Mutating a minibinder against pyridoxamine 5-phosphate oxidase

The target is pyridoxamine 5-phosphate oxidase from Pseudomonadota: MSSEPLAADYRTLIANSQSLIIASSSESGVAEVSYAPFLDYQNTFYIYVSQLARHTGNMLQQRRASIMFIEPEAEAANPFARRRLVLECAVDEIEKLEATYAQLLDMLQDRFGETVAVLRVLADFHLLALTPVRGQYVAGFGKAFSIHVENGVLLPASQ

The starting binder has 73 residues: MIRFLKLLLEVLEVMQKNSPEGKKLMKRLRKMIKNGDASDESVKSIEDDLMEYGKGRKLFKIIVTIPINQKNQ

Here is the predicted structure of the unmutated complex.
Amino acid sequence: MSSEPLAADYRTLIANSQSLIIASSSESGVAEVSYAPFLDYQNTFYIYVSQLARHTGNMLQQRRASIMFIEPEAEAANPFARRRLVLECAVDEIEKLEATYAQLLDMLQDRFGETVAVLRVLADFHLLALTPVRGQYVAGFGKAFSIHVENGVLLPASQ
Amino acid sequence: MIRFLKLLLEVLEVMQKNSPEGKKLMKRLRKMIKNGDASDESVKSIEDDLMEYGKGRKLFKIIVTIPINQKNQ
């Protein structure tokens, strides 16, 4: 099976997205669905999120989250088989004193503009790194693939 | 909810500190924070006034809407 067109396909799904969907859980197991604008940089997704949001506390406490990129409903020919990418991620916080903090926020600001310029001077926000540890890409009905997270290569699902 | 009010106050202090209407909103937020006044009615009222103040102030409206949509108090 050739994986090169499929890898380009799921990377296009990311490239066409400004935000990612987040699944997180509280310490007691309560599920939360949310979203955040993101920066995709060096195989890691960076989000800048407010302490007010439940997903922020969930991710800081659990250090885990799953994220999803999914084709819009308007583009989906089959609602039971929408094209989508799901990544289970380890979560780390980038602290303000780290050298990479300002660098990553500069890149996020380049992407989203003045909104980030204001948000980054506010005390309430956390920069989180979401590093994929496991992933699945569904290209259509019956077309599910695992993702080799180190190199982004798609592997056939064992079916 | 007090963390939410403090964030709103910080947004005003960063973006609108020289506006007479902004100063009135900041004073009101400081009083709410001092008195611990975070009832649903008081919070709704200040949110409505911030959205009204944000008319014609596009970037301010964008920024203030983020904590309003994200609060989970």

The site on the target combines a helix bearing E114, T115, V118, L119 and V121 with loop residues Q51, L52, A53, L122, A123 and D124. The binder's first helix lays R3, F4, L7, E10, V11, V14 and M15 across it, while the fourth brings L59, I63 and I66 against the target helix. All structures and outcomes here are computed, and none is confirmed by experiment. Each mutant is built on the working design, the best so far.

With F4→L and N69→D, the binder is predicted to rank far below the starting design. F4 originally rests on target L52, while N69 has no steady partner. The mutant cannot be placed reliably, so its contacts offer no explanation, and both mutations are dropped.

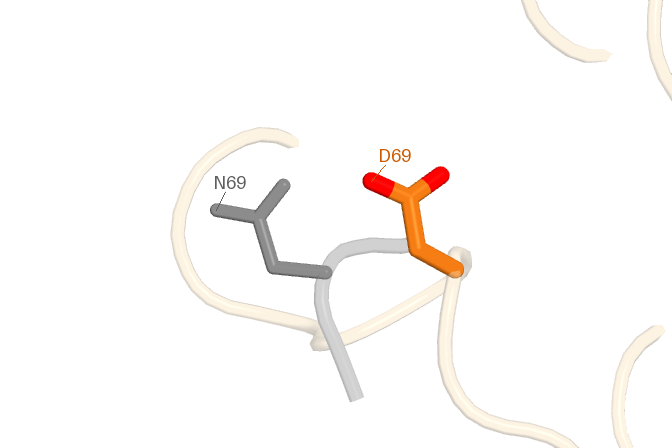
N69→D on the earlier pose, with the old side chain gray, the new one orange and no target residue (blue in close-ups) near enough to draw. These views use one predicted model apiece and draw its polar contacts as dashes; only those that persist from model to model count as bonds in the text.

V14→K with I62→T pushes predicted binding sharply downward, and neither is kept. V14 lies against target V121 and I62 grazes target T115. The mutant has no dependable binding mode, and the two effects cannot be separated.

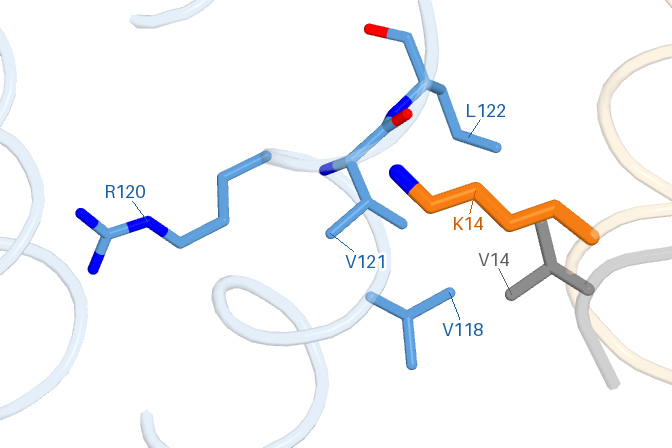
V14→K on the earlier pose, beside target V118, R120, V121 and L122.

With the working design as the baseline, I62→T and P67→I raise predicted affinity greatly. T62 still grazes target T115, and position 67 now brushes target L122 as well as L52. Binder Q70 and Q73 gain contacts with target S50 and S34 respectively, although I66 leaves target L119. Proline disrupts helical hydrogen bonding, so its removal may settle the fourth helix, but neither mutation is tested alone. Both enter the working design.

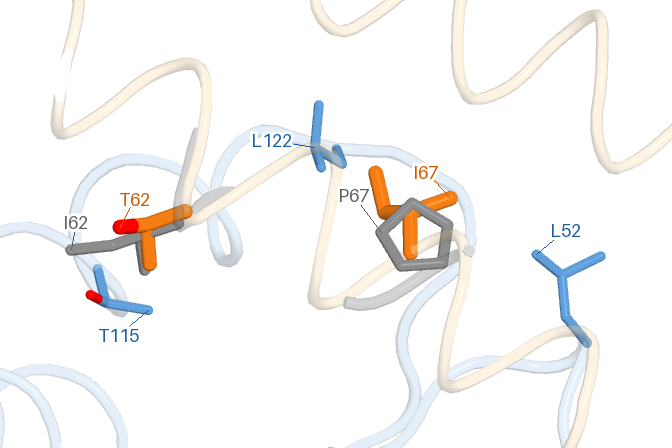
P67→I and I62→T with target L52, T115 and L122.

With V14→K and K31→R, the binder is expected to rank alongside the working design, which stays unchanged. K14 keeps valine's contact with target V121 and adds L122, plausibly through its hydrocarbon stem, while position 31 stays off the interface. K14 also appears in a much poorer mutant, so its sequence context seems to matter.

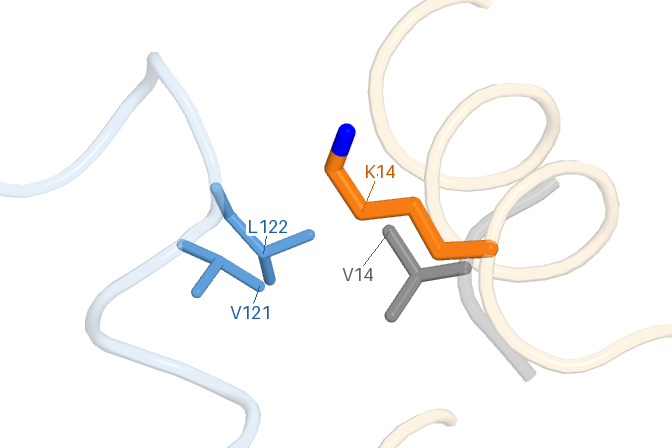
V14→K with target V121 and L122.

V11→W with V14→W drives modelled binding far downward and is discarded. The valines sit against target L122 and V121 respectively. Two bulky rings may not fit there, though the mutant yields no trustworthy pose to check.

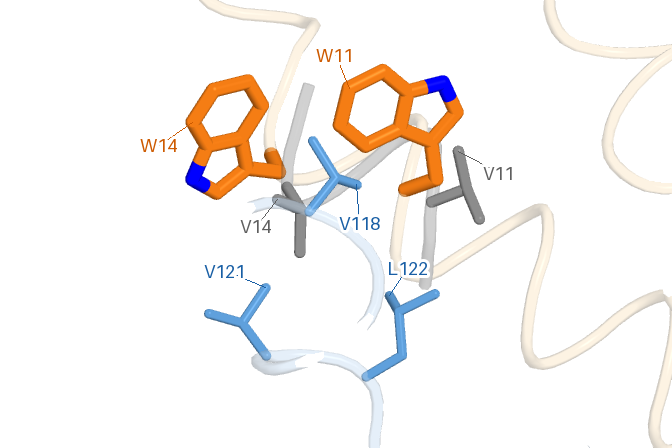
V11→W and V14→W on the earlier pose, with target V118, V121 and L122.

Relative to the working design, N18→K and N72→Y keep predicted affinity near baseline and are not retained. Position 18 has no steady partner either way, and Y72 gives up a faint contact with target R54. Binder I67 gains target F125, perhaps offsetting Q73's lost contacts with target S34 and R54.

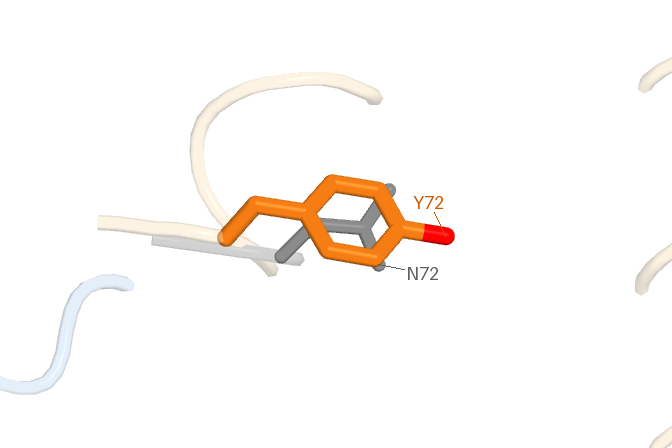
N72→Y, with no target residue near enough to draw.

With V11→K and I63→M, the predicted ranking falls far below the working design, which stands. V11 covers target L122, and I63 nestles among target T115, V118 and L119. A buried charge or a reshaped side chain could upset this largely nonpolar patch, but the mutant's placement is uncertain.

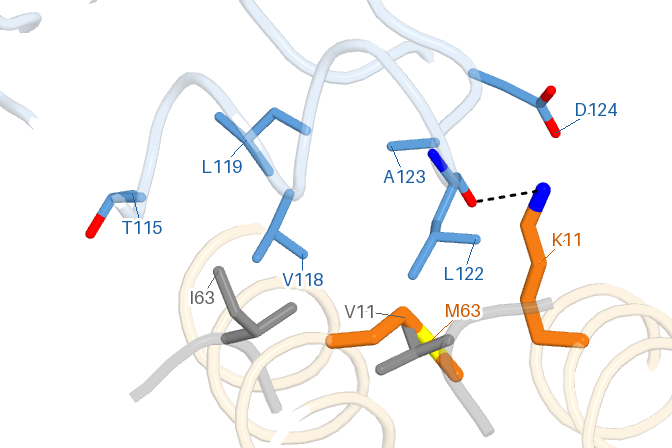
I63→M and V11→K with target T115, V118, L119 and L122.

Basically, K24→R with Q70→L leaves computed binding where it was, and neither is adopted. Position 24 remains outside the interface. L70 keeps glutamine's contact with target S50 and adds L52, a nonpolar pairing that brings no evident gain.

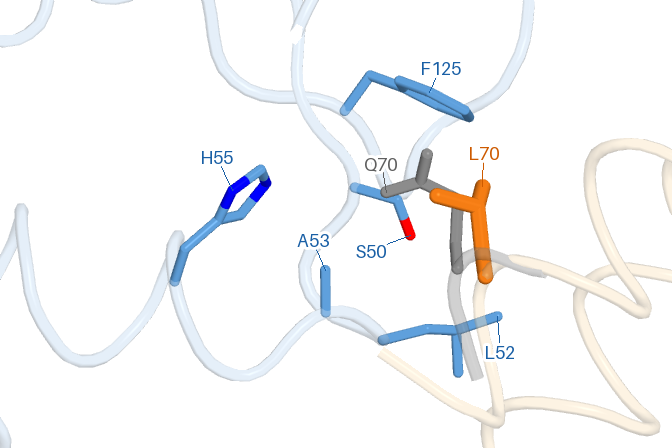
Q70→L with target S50, L52, A53, H55 and F125.

Against the working design, E10→I and V14→R lower predicted affinity steeply and are rejected. E10 leans on target L122 and hydrogen-bonds to the backbone of target A123, while V14 meets target V121. No reliable pose emerges. Isoleucine's side chain cannot make that hydrogen bond, which may matter, though R14 could also contribute.

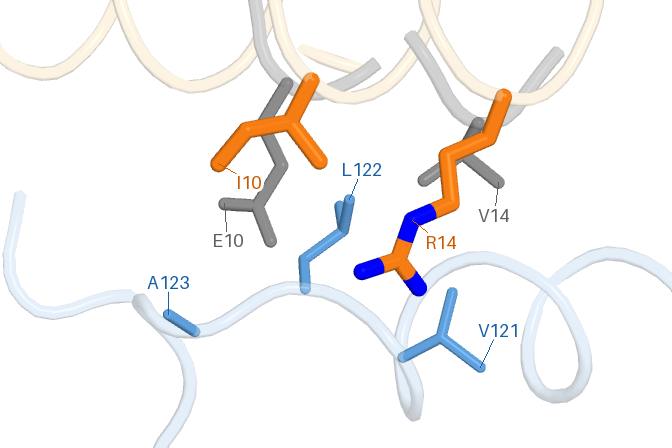
V14→R and E10→I on the earlier pose, with target V121, L122 and A123.

With L7→E and L59→V, the binder is predicted to rank far below the working design, so both are dropped. L7 fits against target L52, L122 and D124, whereas E7 only skims the area. A carboxylate probably suits neither the leucines nor the acidic D124. The shorter V59 also loses target V118, keeping only E114.

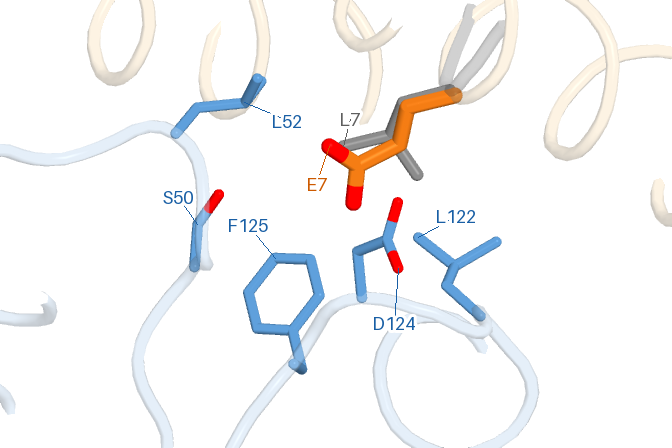
L7→E with target S50, L52, L122, D124 and F125.

F4→I with Q70→N barely moves modelled binding and is not carried forward. I4 takes over phenylalanine's contact with target L52, suggesting that a ring is not essential here. N70 still meets target S50 and adds A53.

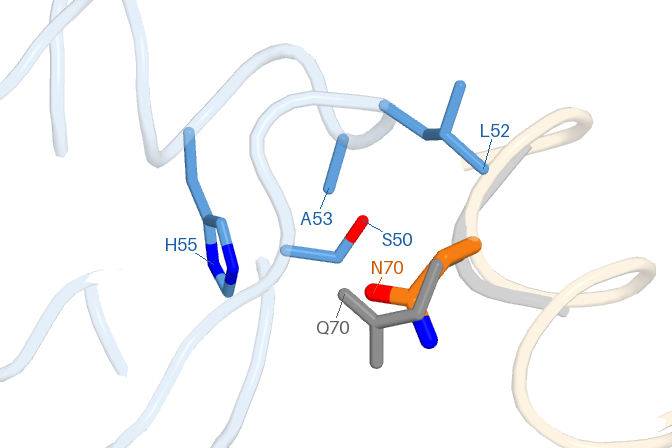
Q70→N with target S50, L52, A53 and H55.

With the working design as the baseline, L59→F and I63→P greatly lower expected affinity and are set aside. L59 and I63 together cover target E114, T115, V118 and L119, and the mutant finds no convincing placement. Proline may distort the fourth helix, and phenylalanine may crowd its neighbours.

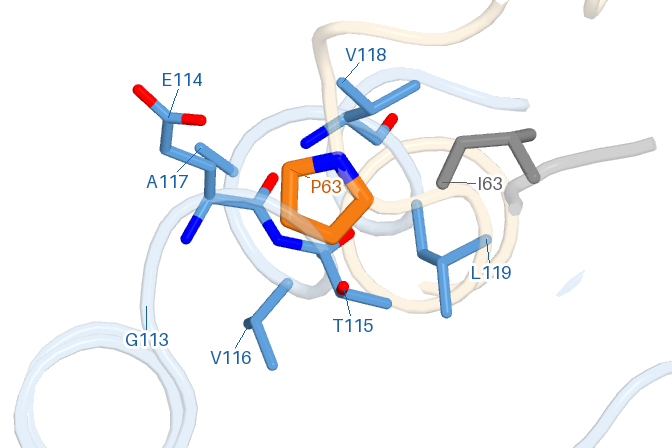
I63→P on the earlier pose, with target G113 through L119.

With N18→K and N69→D, the binder is predicted to rank above the working design. K18 still has no steady partner, while position 69, previously free, lightly touches target Y35. Binder I66 regains target L119 and Q70 hydrogen-bonds to the backbone of target S50, although Q73 leaves target S34. These shifts may help, but the same I66 and Q70 gains accompany V14→K and K31→R without benefit, so the explanation is incomplete. N18→K and N69→D both join the working design.

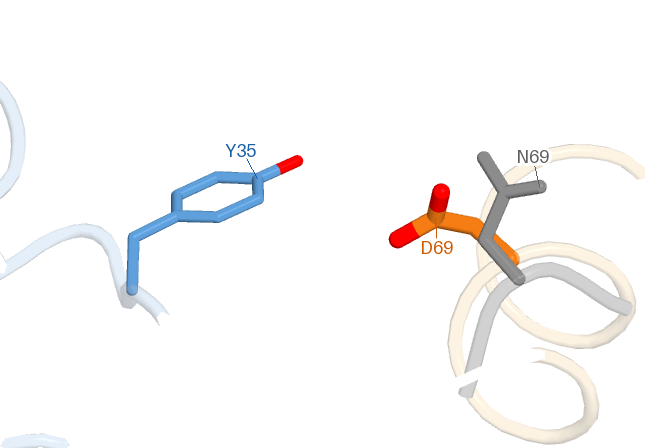
N69→D with target Y35.

R3→E with L59→I pushes predicted binding downward, and neither is kept. R3 lies along target Q51 and L52 and forms a salt bridge with target D124. E3 merely brushes L52, and the reversed charge is a plausible cost. However, I59 also loses target V118, and binder I66 and Q70 part from target L119 and L52.

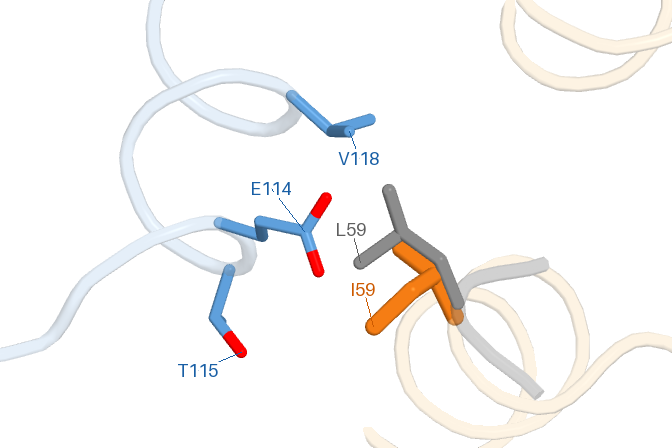
L59→I with target E114, T115 and V118.

Compared with the working design, L7→M and L59→I lower computed affinity sharply and are discarded. M7 holds target L122 but loses L52 and D124. I59 loses target E114 and only grazes V118. Loosening both helices at once may explain the size of the drop.

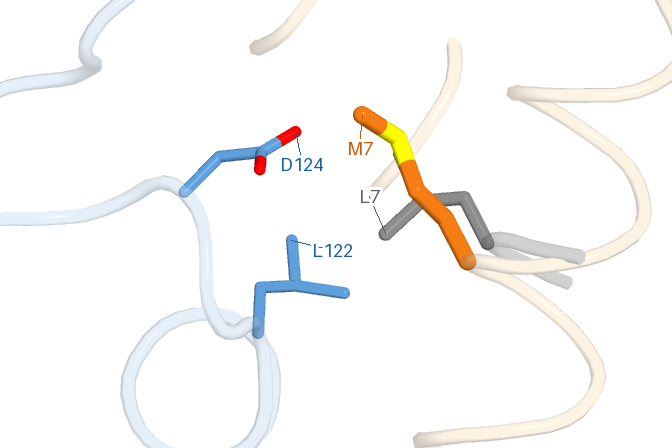
L7→M with target L122 and D124, the old binder laid onto the new pose.

With E10→P and V11→S, the binder is expected to rank far below the working design, and neither mutation is kept. Both original residues rest on target L122, and E10 also hydrogen-bonds to the backbone of target A123. Proline may kink the first helix and serine offers little nonpolar surface, but the mutant's pose is too uncertain to confirm either idea.

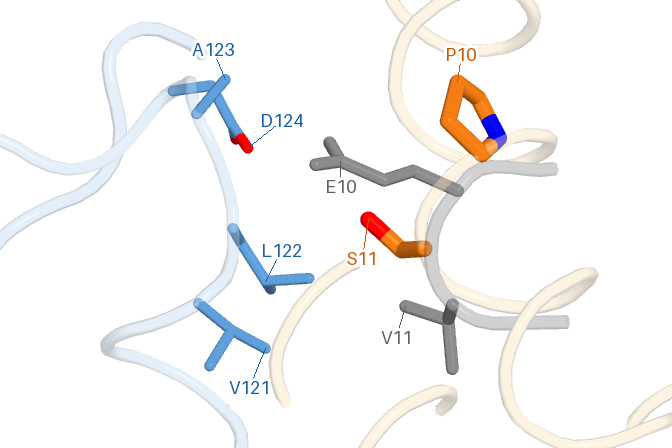
E10→P and V11→S with target V121, L122, A123 and D124.

L7→M with I66→V leaves predicted binding essentially unchanged, and the working design is retained. Here M7 keeps target L52 and D124 and trades L122 for F125, while V66 still meets target L119. Binder R3, I67 and Q70 add contacts with target D124, F125 and A53 respectively. Methionine can apparently be accommodated, which suggests that its earlier poor showing involves L59→I or the combination.

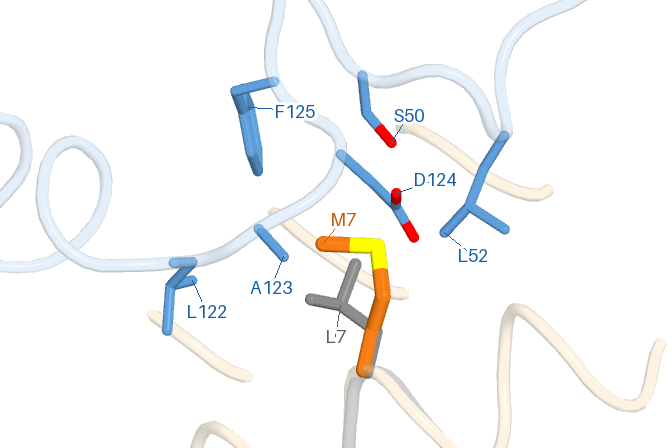
L7→M with target S50, L52, L122, A123, D124 and F125.

The best design overall carries N18→K, I62→T, P67→I and N69→D, has a confidently modelled interface, and is predicted to rank far above the start. Its sequence is: MIRFLKLLLEVLEVMQKKSPEGKKLMKRLRKMIKNGDASDESVKSIEDDLMEYGKGRKLFKTIVTIIIDQKNQ

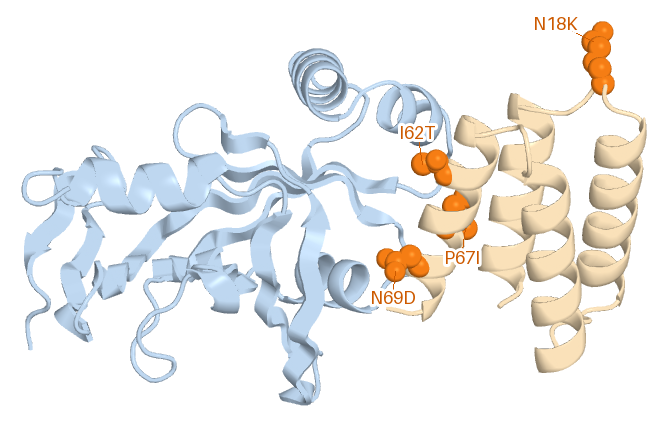
The final complex, with the target pale blue, the binder pale orange and the side chains that differ from the start as orange spheres.

Against this target, the predictions favor a binder that covers the nonpolar surface of target L52, V118, L119, V121 and L122 with well-fitted hydrophobic side chains. Binder L7, V11, L59 and I63 appear to carry the interface, although paired mutations leave each one's share uncertain. Every mutant that replaces L59 ranks lower. Around this core, the predictions favor a positive R3 facing target D124, an E10 able to hydrogen-bond to the backbone of target A123, and a fourth helix and tail that bring Q70 and Q73 against target S50 through R54.

In some combinations, the binder tolerates isoleucine at position 4, methionine at 7, lysine at 14, valine at 66, and leucine or asparagine at 70. The predictions disfavor mutants with proline in either contacting helix, a charge at position 7 or 11, an acid at position 3, or tryptophans at both 11 and 14.